# Fitting an antibody to a helix-turn-helix regulator

Our target is a helix-turn-helix transcriptional regulator from Enterobacterales, possibly just one domain of it: MNTTFPLNDDFKPIPINGYLSKNDLCNFFRISRSTLNRWIRNGDIPGPEFIGRIEVGWKPEFLKVSRT

We start from this antibody Fv: VH: QVQLVQSGAEVKKPGASVKVSCKASGYTFTFAFLHWVRQAPGQGLEWMGETIYKIGHTTYNEKFKGKATMTRDTSTSTAYMELSSLRSEDTAVYYCTIHFPLQPPSGYWGQGTLVTVSS VL: DIVMTQTPLSLSVTPGQPASISCRSSQSLVRSDGNTLLEWYLQKPGQSPKLLIYKVSNRASGVPDRFSGSGSGTGFTLKISRVEAEDVGVYYCFQSSFRPLTFGGGTKLEIK

This is the structural model for those sequences.
């Protein structure tokens, strides 16, 4: 097996302060980018957070469960 | 403690419908995946579909489209699977299970619901 | 659909001896995020399945360290270093990397 193809982590955005990207959410939910964008438009999930004008994504806590 | 409690066994005639419930307790709503899995007598496990509990998004195994309808009621923390037009080959134990992709799953399975279809 | 092929279909093992169960997928289970969502379950007679291993090699809470998982891409193995009577049942591999999610056919483990 040769390694001439880029590794997957070569294509991942570098997380800002541990925030999740749209790609991370697509992988988590097993959905397309267009489906994710539709969920955001419909209010099914919140849109990404910003620091100033820079989109930083979602905090990891967004996807975690809290036990009662 | 997360617990999944399913409705009791059902005996149905061919052509009827059945609705199996799965009540979850011990967690707050998040983007958990609730799966339905069937097991025919003496056979293996078969994934039927999943619902993202918080938003109601359901993805079916193509094999069960038109047979199964999966829904949930967030006010009662209960998921449902309805099987329509029952045939004898639908006789099986049906399980619900919760999966948290970013957290290790830890045995959150319902006890199973036996559905028997016989004339 | 990703086919998960388990071998052997059944094992008969003397207590204290090792056991090895193989699971092969028809396609790579590696996701674009680098994760491989391959799990192993044990279903004891009359019970619901119980998770043993997640993400190829991580033991679930409360699972004894005699259970270990390994593999990559398309080939995966569950090993039990020393089989005990409580380990009897049917073992399933399961992939949740890509839809539809699929189980292996099962491997029955018995004590001889």
């Amino acid at each position: 097996m040769n390694t001439t193809f880029p590794l997957n982590d070569d294509f991942k955005p570098i997380p800002i302060n541990g925030y999740l990207s749209k790609n991370d959410l697509c992988n988590f939910f097993r959905i397309s980018r267009s489906t994710l964008n539709r969920w955001i438009r419909n209010g099914d999930i919140p849109g990404p957070e910003f620091i100033g004008r820079i989109e930083v994504g979602w905090k990891p806590e967004f996807l975690k469960v809290s036990r009662t | 403690q997360v617990q999944l409690v399913q409705s009791g066994a059902e005996v149905k005639k061919p052509g009827a419908s059945v609705k199996v419930s799965c009540k979850a307790s011990g967690y707050t709503f998040t983007f958990a995946f609730l799966h339905w899995v069937r097991q025919a007598p003496g056979q293996g496990l078969e994934w039927m579909g999943e619902t993202i509990y918080k938003i109601g998004h359901t993805t079916y195994n193509e094999k069960f489209k038109g047979k199964a309808t999966m829904t949930r009621d967030t006010s009662t923390s209960t998921a449902y699977m309805e099987l329509s037009s029952l045939r004898s080959e639908d006789t099986a134990v049906y399980y619900c299970t919760i999966h948290f992709p970013l957290q290790p799953p830890s045995g959150y399975w319902g006890q199973g619901t036996l559905v028997t279809v016989s004339s | 659909d990703i086919v998960m092929t388990q071998t052997p279909l059944s094992l008969s093992v003397t207590p204290g001896q090792p056991a090895s169960i193989s699971c092969r997928s028809s396609q790579s289970l590696v996701r674009s995020d680098g994760n491989t969502l391959l799990e192993w379950y044990l279903q004891k007679p009359g019970q619901s399945p119980k998770l043993l291993i997640y993400k190829v090699s991580n033991r679930a809470s409360g699972v004894p360290d005699r259970f270990s998982g390994s593999g990559s891409g398309t080939g995966f193995t569950l090993k039990i270093s020393r089989v005990e009577a409580e380990d009897v049942g049917v073992y399933y591999c399961f992939q949740s990397s890509f839809r539809p999610l699929t189980f292996g056919g099962g491997t029955k483990l018995e004590i001889k």

The site combines the target's helical Phe28, Phe29, Trp39 and Leu63 with a loop at Arg30 and a tail running to Thr68. Residues labelled heavy or light are the antibody's, numbered sequentially along each chain; all others are the target's. Every structure and outcome here comes from computation, not measurement.

## 1. Heavy 103, light 33

We begin with heavy Q103Y and light D33N, and the variant ranks far better than the start. Heavy Tyr103 keeps glutamine's hydrogen bond to the Val65 backbone and, in a shifted pose, also nestles against Phe11, Lys12, Pro13 and Lys64. Light 33 touches Asn27 either way, so the ring is the likelier contributor. This becomes our working design.

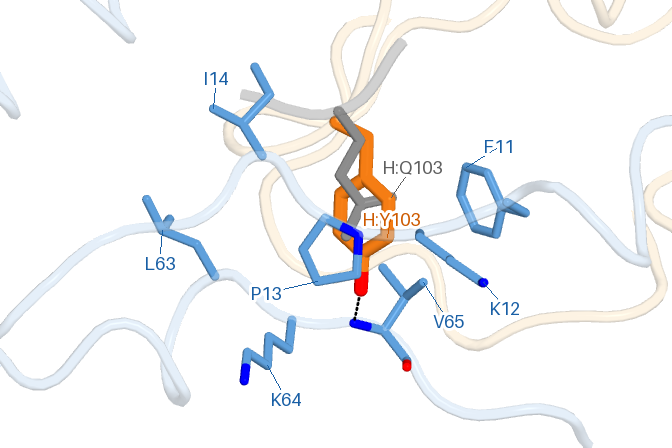
Heavy Q103Y near Phe11, Pro13 and Val65, old binder overlaid on the new pose, with the old side chain gray, the new orange and target residues blue. Dashes in these pictures mark polar contacts in a single prediction; a bond that most other predictions lack is treated as absent in the text.

## 2. Heavy 107, light 32 and 61

Heavy G107R with light S32Y and S61P ranks far worse. No reliable pose emerges, so we can only speculate: proline cannot offer light Ser61's side-chain hydrogen bond to Asp10, and the other mutations add considerable bulk.

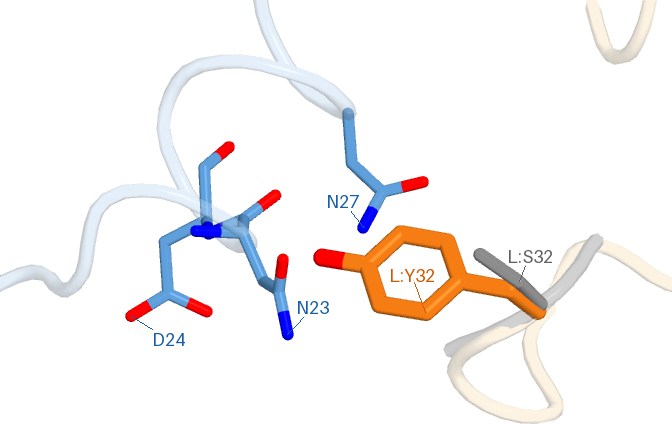
Light S32Y near Asn23, Asp24 and Asn27, overlaid on the working design's pose.

## 3. Heavy 26, 101 and 108

Combine heavy G26A, P101Q and Y108F, and we expect a much weaker binder. Heavy 26 loses its backbone bond to Thr68. Heavy Gln101 still meets Phe28, but the pose moves and heavy Leu102 leaves Pro60 and Leu63. Perhaps proline was holding that loop in shape.

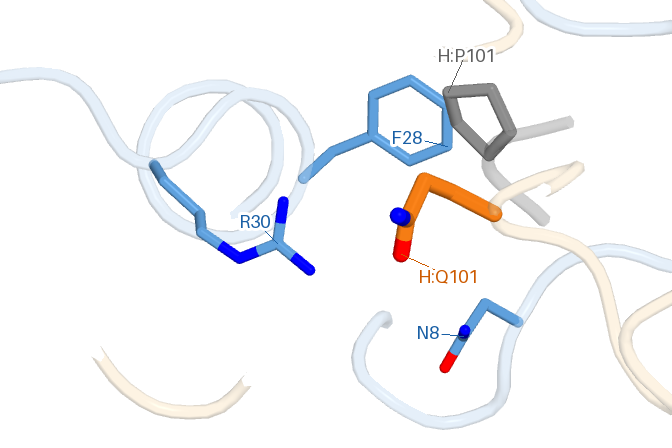
Heavy P101Q near Phe28 and Arg30, old binder overlaid on the new pose.

## 4. Heavy 102, light 61 and 99

Heavy L102K, light S61N and light R99Y together rank far worse. The variant cannot be placed with confidence. Heavy Leu102 had sat among Ile16, Phe28, Pro60 and Leu63, an oily pocket that probably suits a charge poorly.

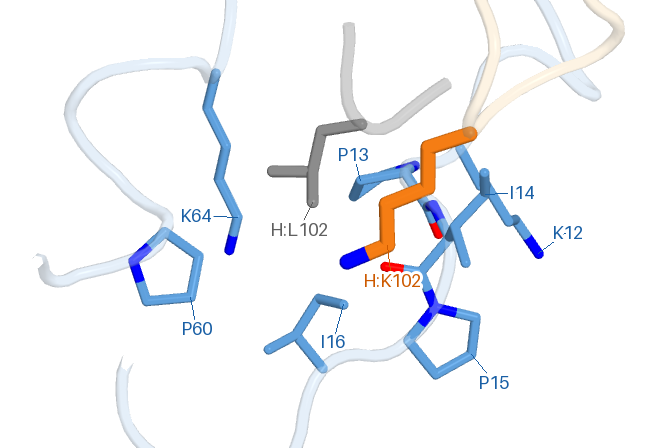
Heavy L102K near Ile14, Ile16 and Pro60, overlaid on the working design's pose.

## 5. Heavy 29, 33 and 106

With heavy F29L, F33I and S106L, the variant ranks better. Heavy Leu106 reaches Phe11, where serine had no steady contact. Heavy Ile33 still meets Phe29, now joined by heavy Pro101, while heavy Leu29 just grazes Val65. Added hydrophobic contact may explain the gain, and we carry all three forward.

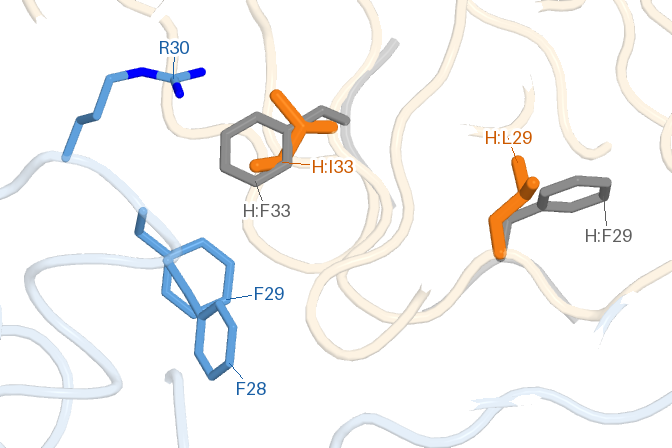
Heavy F33I and F29L, shown with the target's Phe28, Phe29 and Arg30.

## 6. Heavy 26, 52 and 104

Next, heavy G26N, I52F and P104I give a predicted much weaker binder. Heavy 26 keeps its Thr68 bond, and heavy 52 still touches Phe29 and Trp39. But heavy 104 loses Ile14, and the shifted pose breaks heavy Tyr27's bond to Arg67.

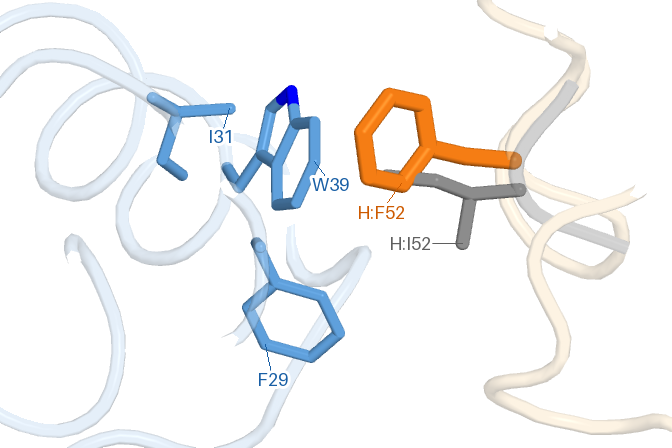
Heavy I52F beside Phe29, Ile31 and Trp39.

## 7. Heavy 52, light 30 and 99

Heavy I52V with light V30L and R99N is expected to be a stronger binder. Light Asn99 keeps arginine's hydrogen bond to the Arg30 backbone without putting a positive charge beside it. That relief may outweigh losing its Phe29 bond. Heavy Val52 retains Phe29 but releases Trp39, and light 30 has no steady contact. All three join the working design.

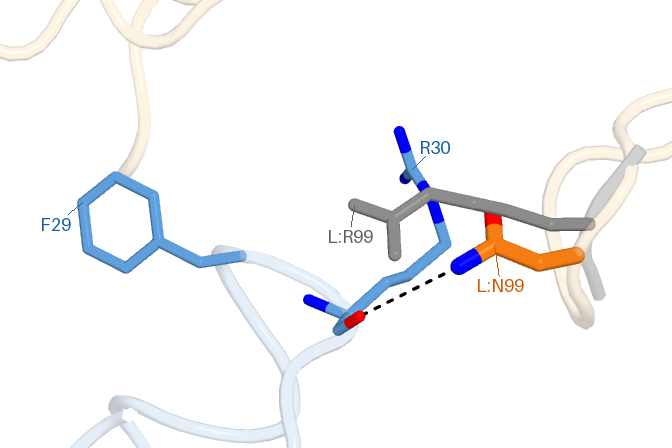
Light R99N beside Phe29 and Arg30.

## 8. Heavy 103, light 33

Heavy Y103E plus light N33D ranks far worse. Light Asp33 gains a hydrogen bond to Asn27, but heavy Glu103 holds none of tyrosine's partners, and the pose moves. A carboxylate seems a poor substitute for a ring between Phe11 and Val65.

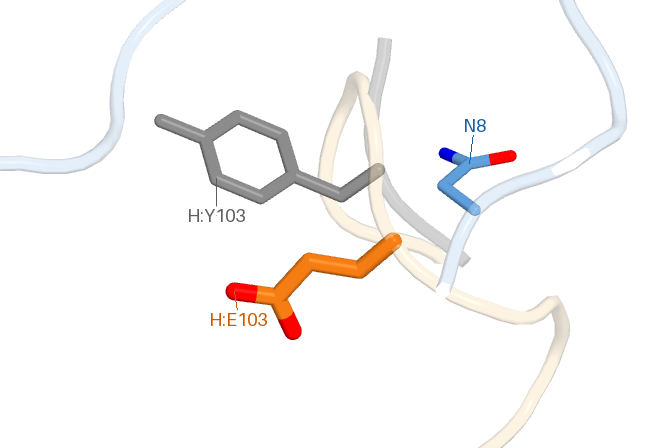
Heavy Y103E with Asn8, old binder overlaid on the new pose.

## 9. Heavy 101 and 108

A much weaker binder is predicted from heavy P101V and Y108F. Valine keeps Phe28 and Leu63 but loses Phe29. Although heavy Phe108 finds Asn8 and Phe11, the pose shifts and heavy Tyr27 and Thr28 lose contacts with Ser66.

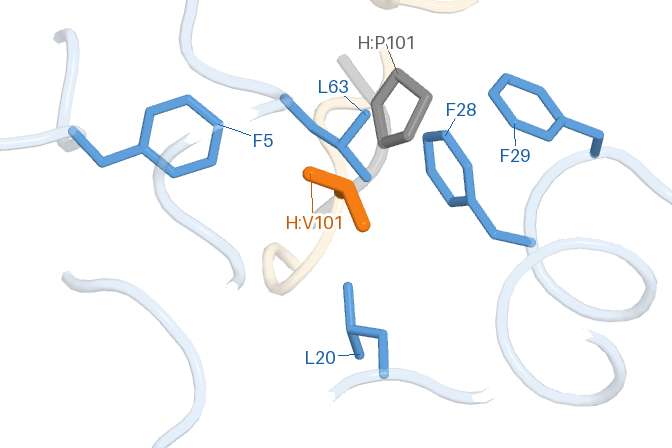
Heavy P101V near Phe28, Phe29 and Leu63.

## 10. Heavy 101 and 108, light 61

Heavy P101S and Y108L with light S61D also rank far worse. None of the new residues makes steady contact, whereas proline had touched Phe28, Phe29 and Leu63. Proline's rigid, nonpolar ring probably matters, though every replacement so far comes with a heavy 108 mutation.

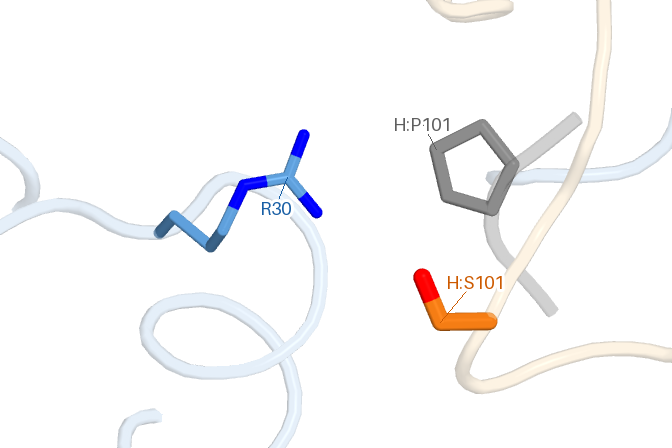
Heavy P101S with Arg30, old binder overlaid on the new pose.

## 11. Heavy 102, light 31 and 101

For heavy L102Y with light R31N and L101D, the ranking is far worse. Heavy Tyr102 trades Pro13 for Leu20 and bonds to the Pro60 backbone, while light Asp101 turns a packing contact with Arg30 into a salt bridge. Yet light 31 loses its Asn27 bond, and heavy Phe100 leaves Phe11. The new polar contacts apparently cannot compensate.

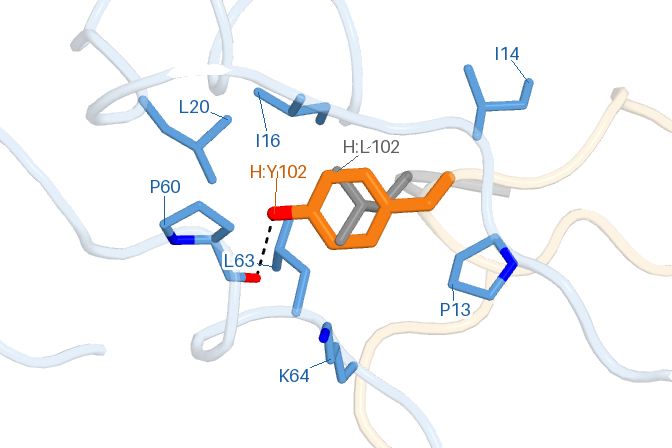
Heavy L102Y among Ile16, Leu20, Pro60 and Leu63.

## 12. Heavy 30, 55 and 103

The variant carrying heavy T30W, I55V and Y103Q ranks worse. Heavy Trp30 gains Phe62 and Leu63, and heavy Val55 keeps Trp39 and Asp44. In the shifted pose, however, heavy Gln103 merely brushes Asn8, again suggesting that tyrosine anchors this loop.

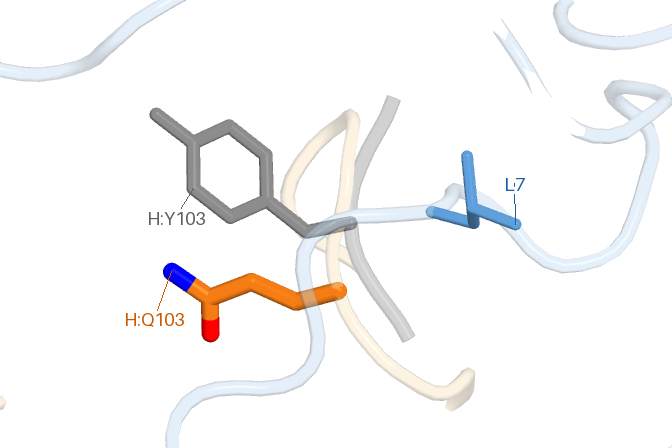
Heavy Y103Q with Leu7, old binder overlaid on the new pose.

## 13. Heavy 28 and 100, light 101

From heavy T28V, heavy F100L and light L101I we expect a much weaker binder. Valine lacks the hydroxyl that heavy Thr28 offers the Ser66 backbone, and heavy Leu100 keeps Val65 but loses Phe11. Either loss could drive the accompanying pose shift. Light 101 still meets Arg30.

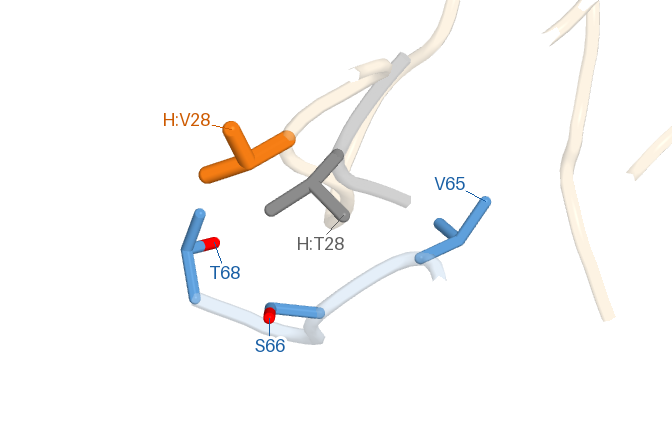
Heavy T28V beside Val65, Ser66 and Thr68.

## 14. Heavy 26 and 102, light 31

Heavy G26D and L102G with light R31Q rank worse. Their hydrogen bonds to the Thr68, Ile14 and Asn27 backbones all survive. What disappears is leucine's packing against Pro13, Ile16, Pro60, Leu63 and Lys64, making the emptied pocket the likely cost.

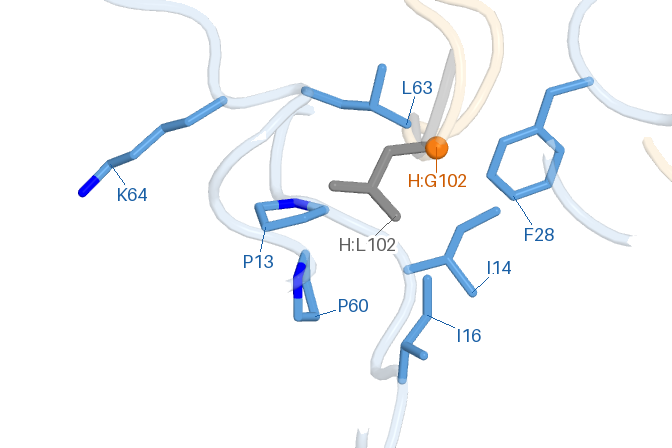
Heavy L102G among Pro13, Ile16, Pro60 and Leu63.

## 15. Heavy 31, 52 and 57

Heavy F31L, V52R and H57V rank far worse. Heavy Leu31 picks up Glu61 but surrenders Ile45, Phe62 and Leu63, perhaps being too small to span them. Heavy Arg52 bonds to the Phe29 backbone and heavy Val57 keeps Trp39, but the pose shifts and heavy Gly26 loses Thr68.

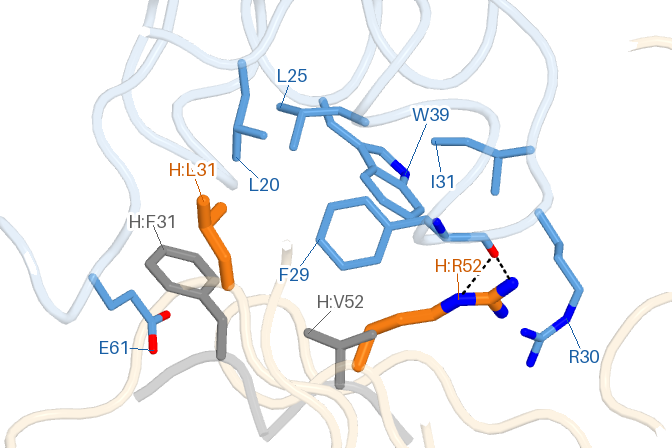
Heavy F31L and V52R near Phe29, Trp39 and Glu61.

## What this target wants

Our best design is variant 7, which ranks far better than the start and has a confidently predicted interface: VH: QVQLVQSGAEVKKPGASVKVSCKASGYTLTFAILHWVRQAPGQGLEWMGETVYKIGHTTYNEKFKGKATMTRDTSTSTAYMELSSLRSEDTAVYYCTIHFPLYPPLGYWGQGTLVTVSS VL: DIVMTQTPLSLSVTPGQPASISCRSSQSLLRSNGNTLLEWYLQKPGQSPKLLIYKVSNRASGVPDRFSGSGSGTGFTLKISRVEAEDVGVYYCFQSSFNPLTFGGGTKLEIK

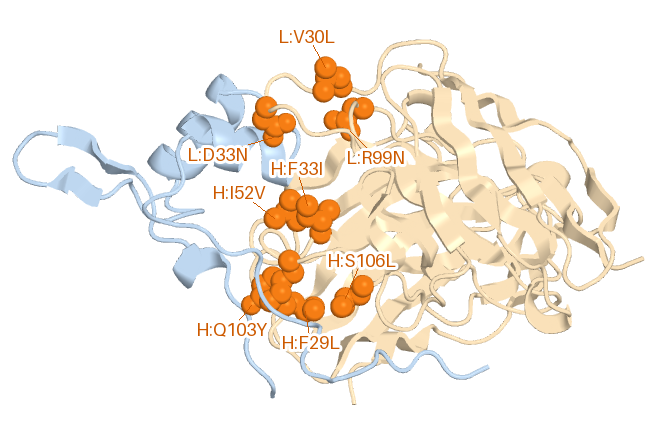
The final complex, target pale blue and binder pale orange, with side chains changed from the start as orange spheres.

Because mutations come in groups, individual preferences are inferences. The predictions favor a largely hydrophobic heavy-chain loop: Phe100 and Tyr103 against Phe11 and Val65, Pro101 against Phe28 and Phe29, Leu102 in the Ile16–Leu63 pocket, Pro104 on Ile14 and Leu106 on Phe11.

Around it, they favor aromatic heavy Phe31 against Phe62, modest aliphatic residues at heavy 33 and 52, and heavy Gly26 and Thr28 hydrogen-bonded to the target's tail. Near Arg30, they favor neutral light Asn99, with heavy Glu50 supplying the salt bridge.

They disfavor charges at heavy 102 and 103, bulk at heavy 52, replacing the loop's prolines, and trading hydrophobic fit for extra polar contacts.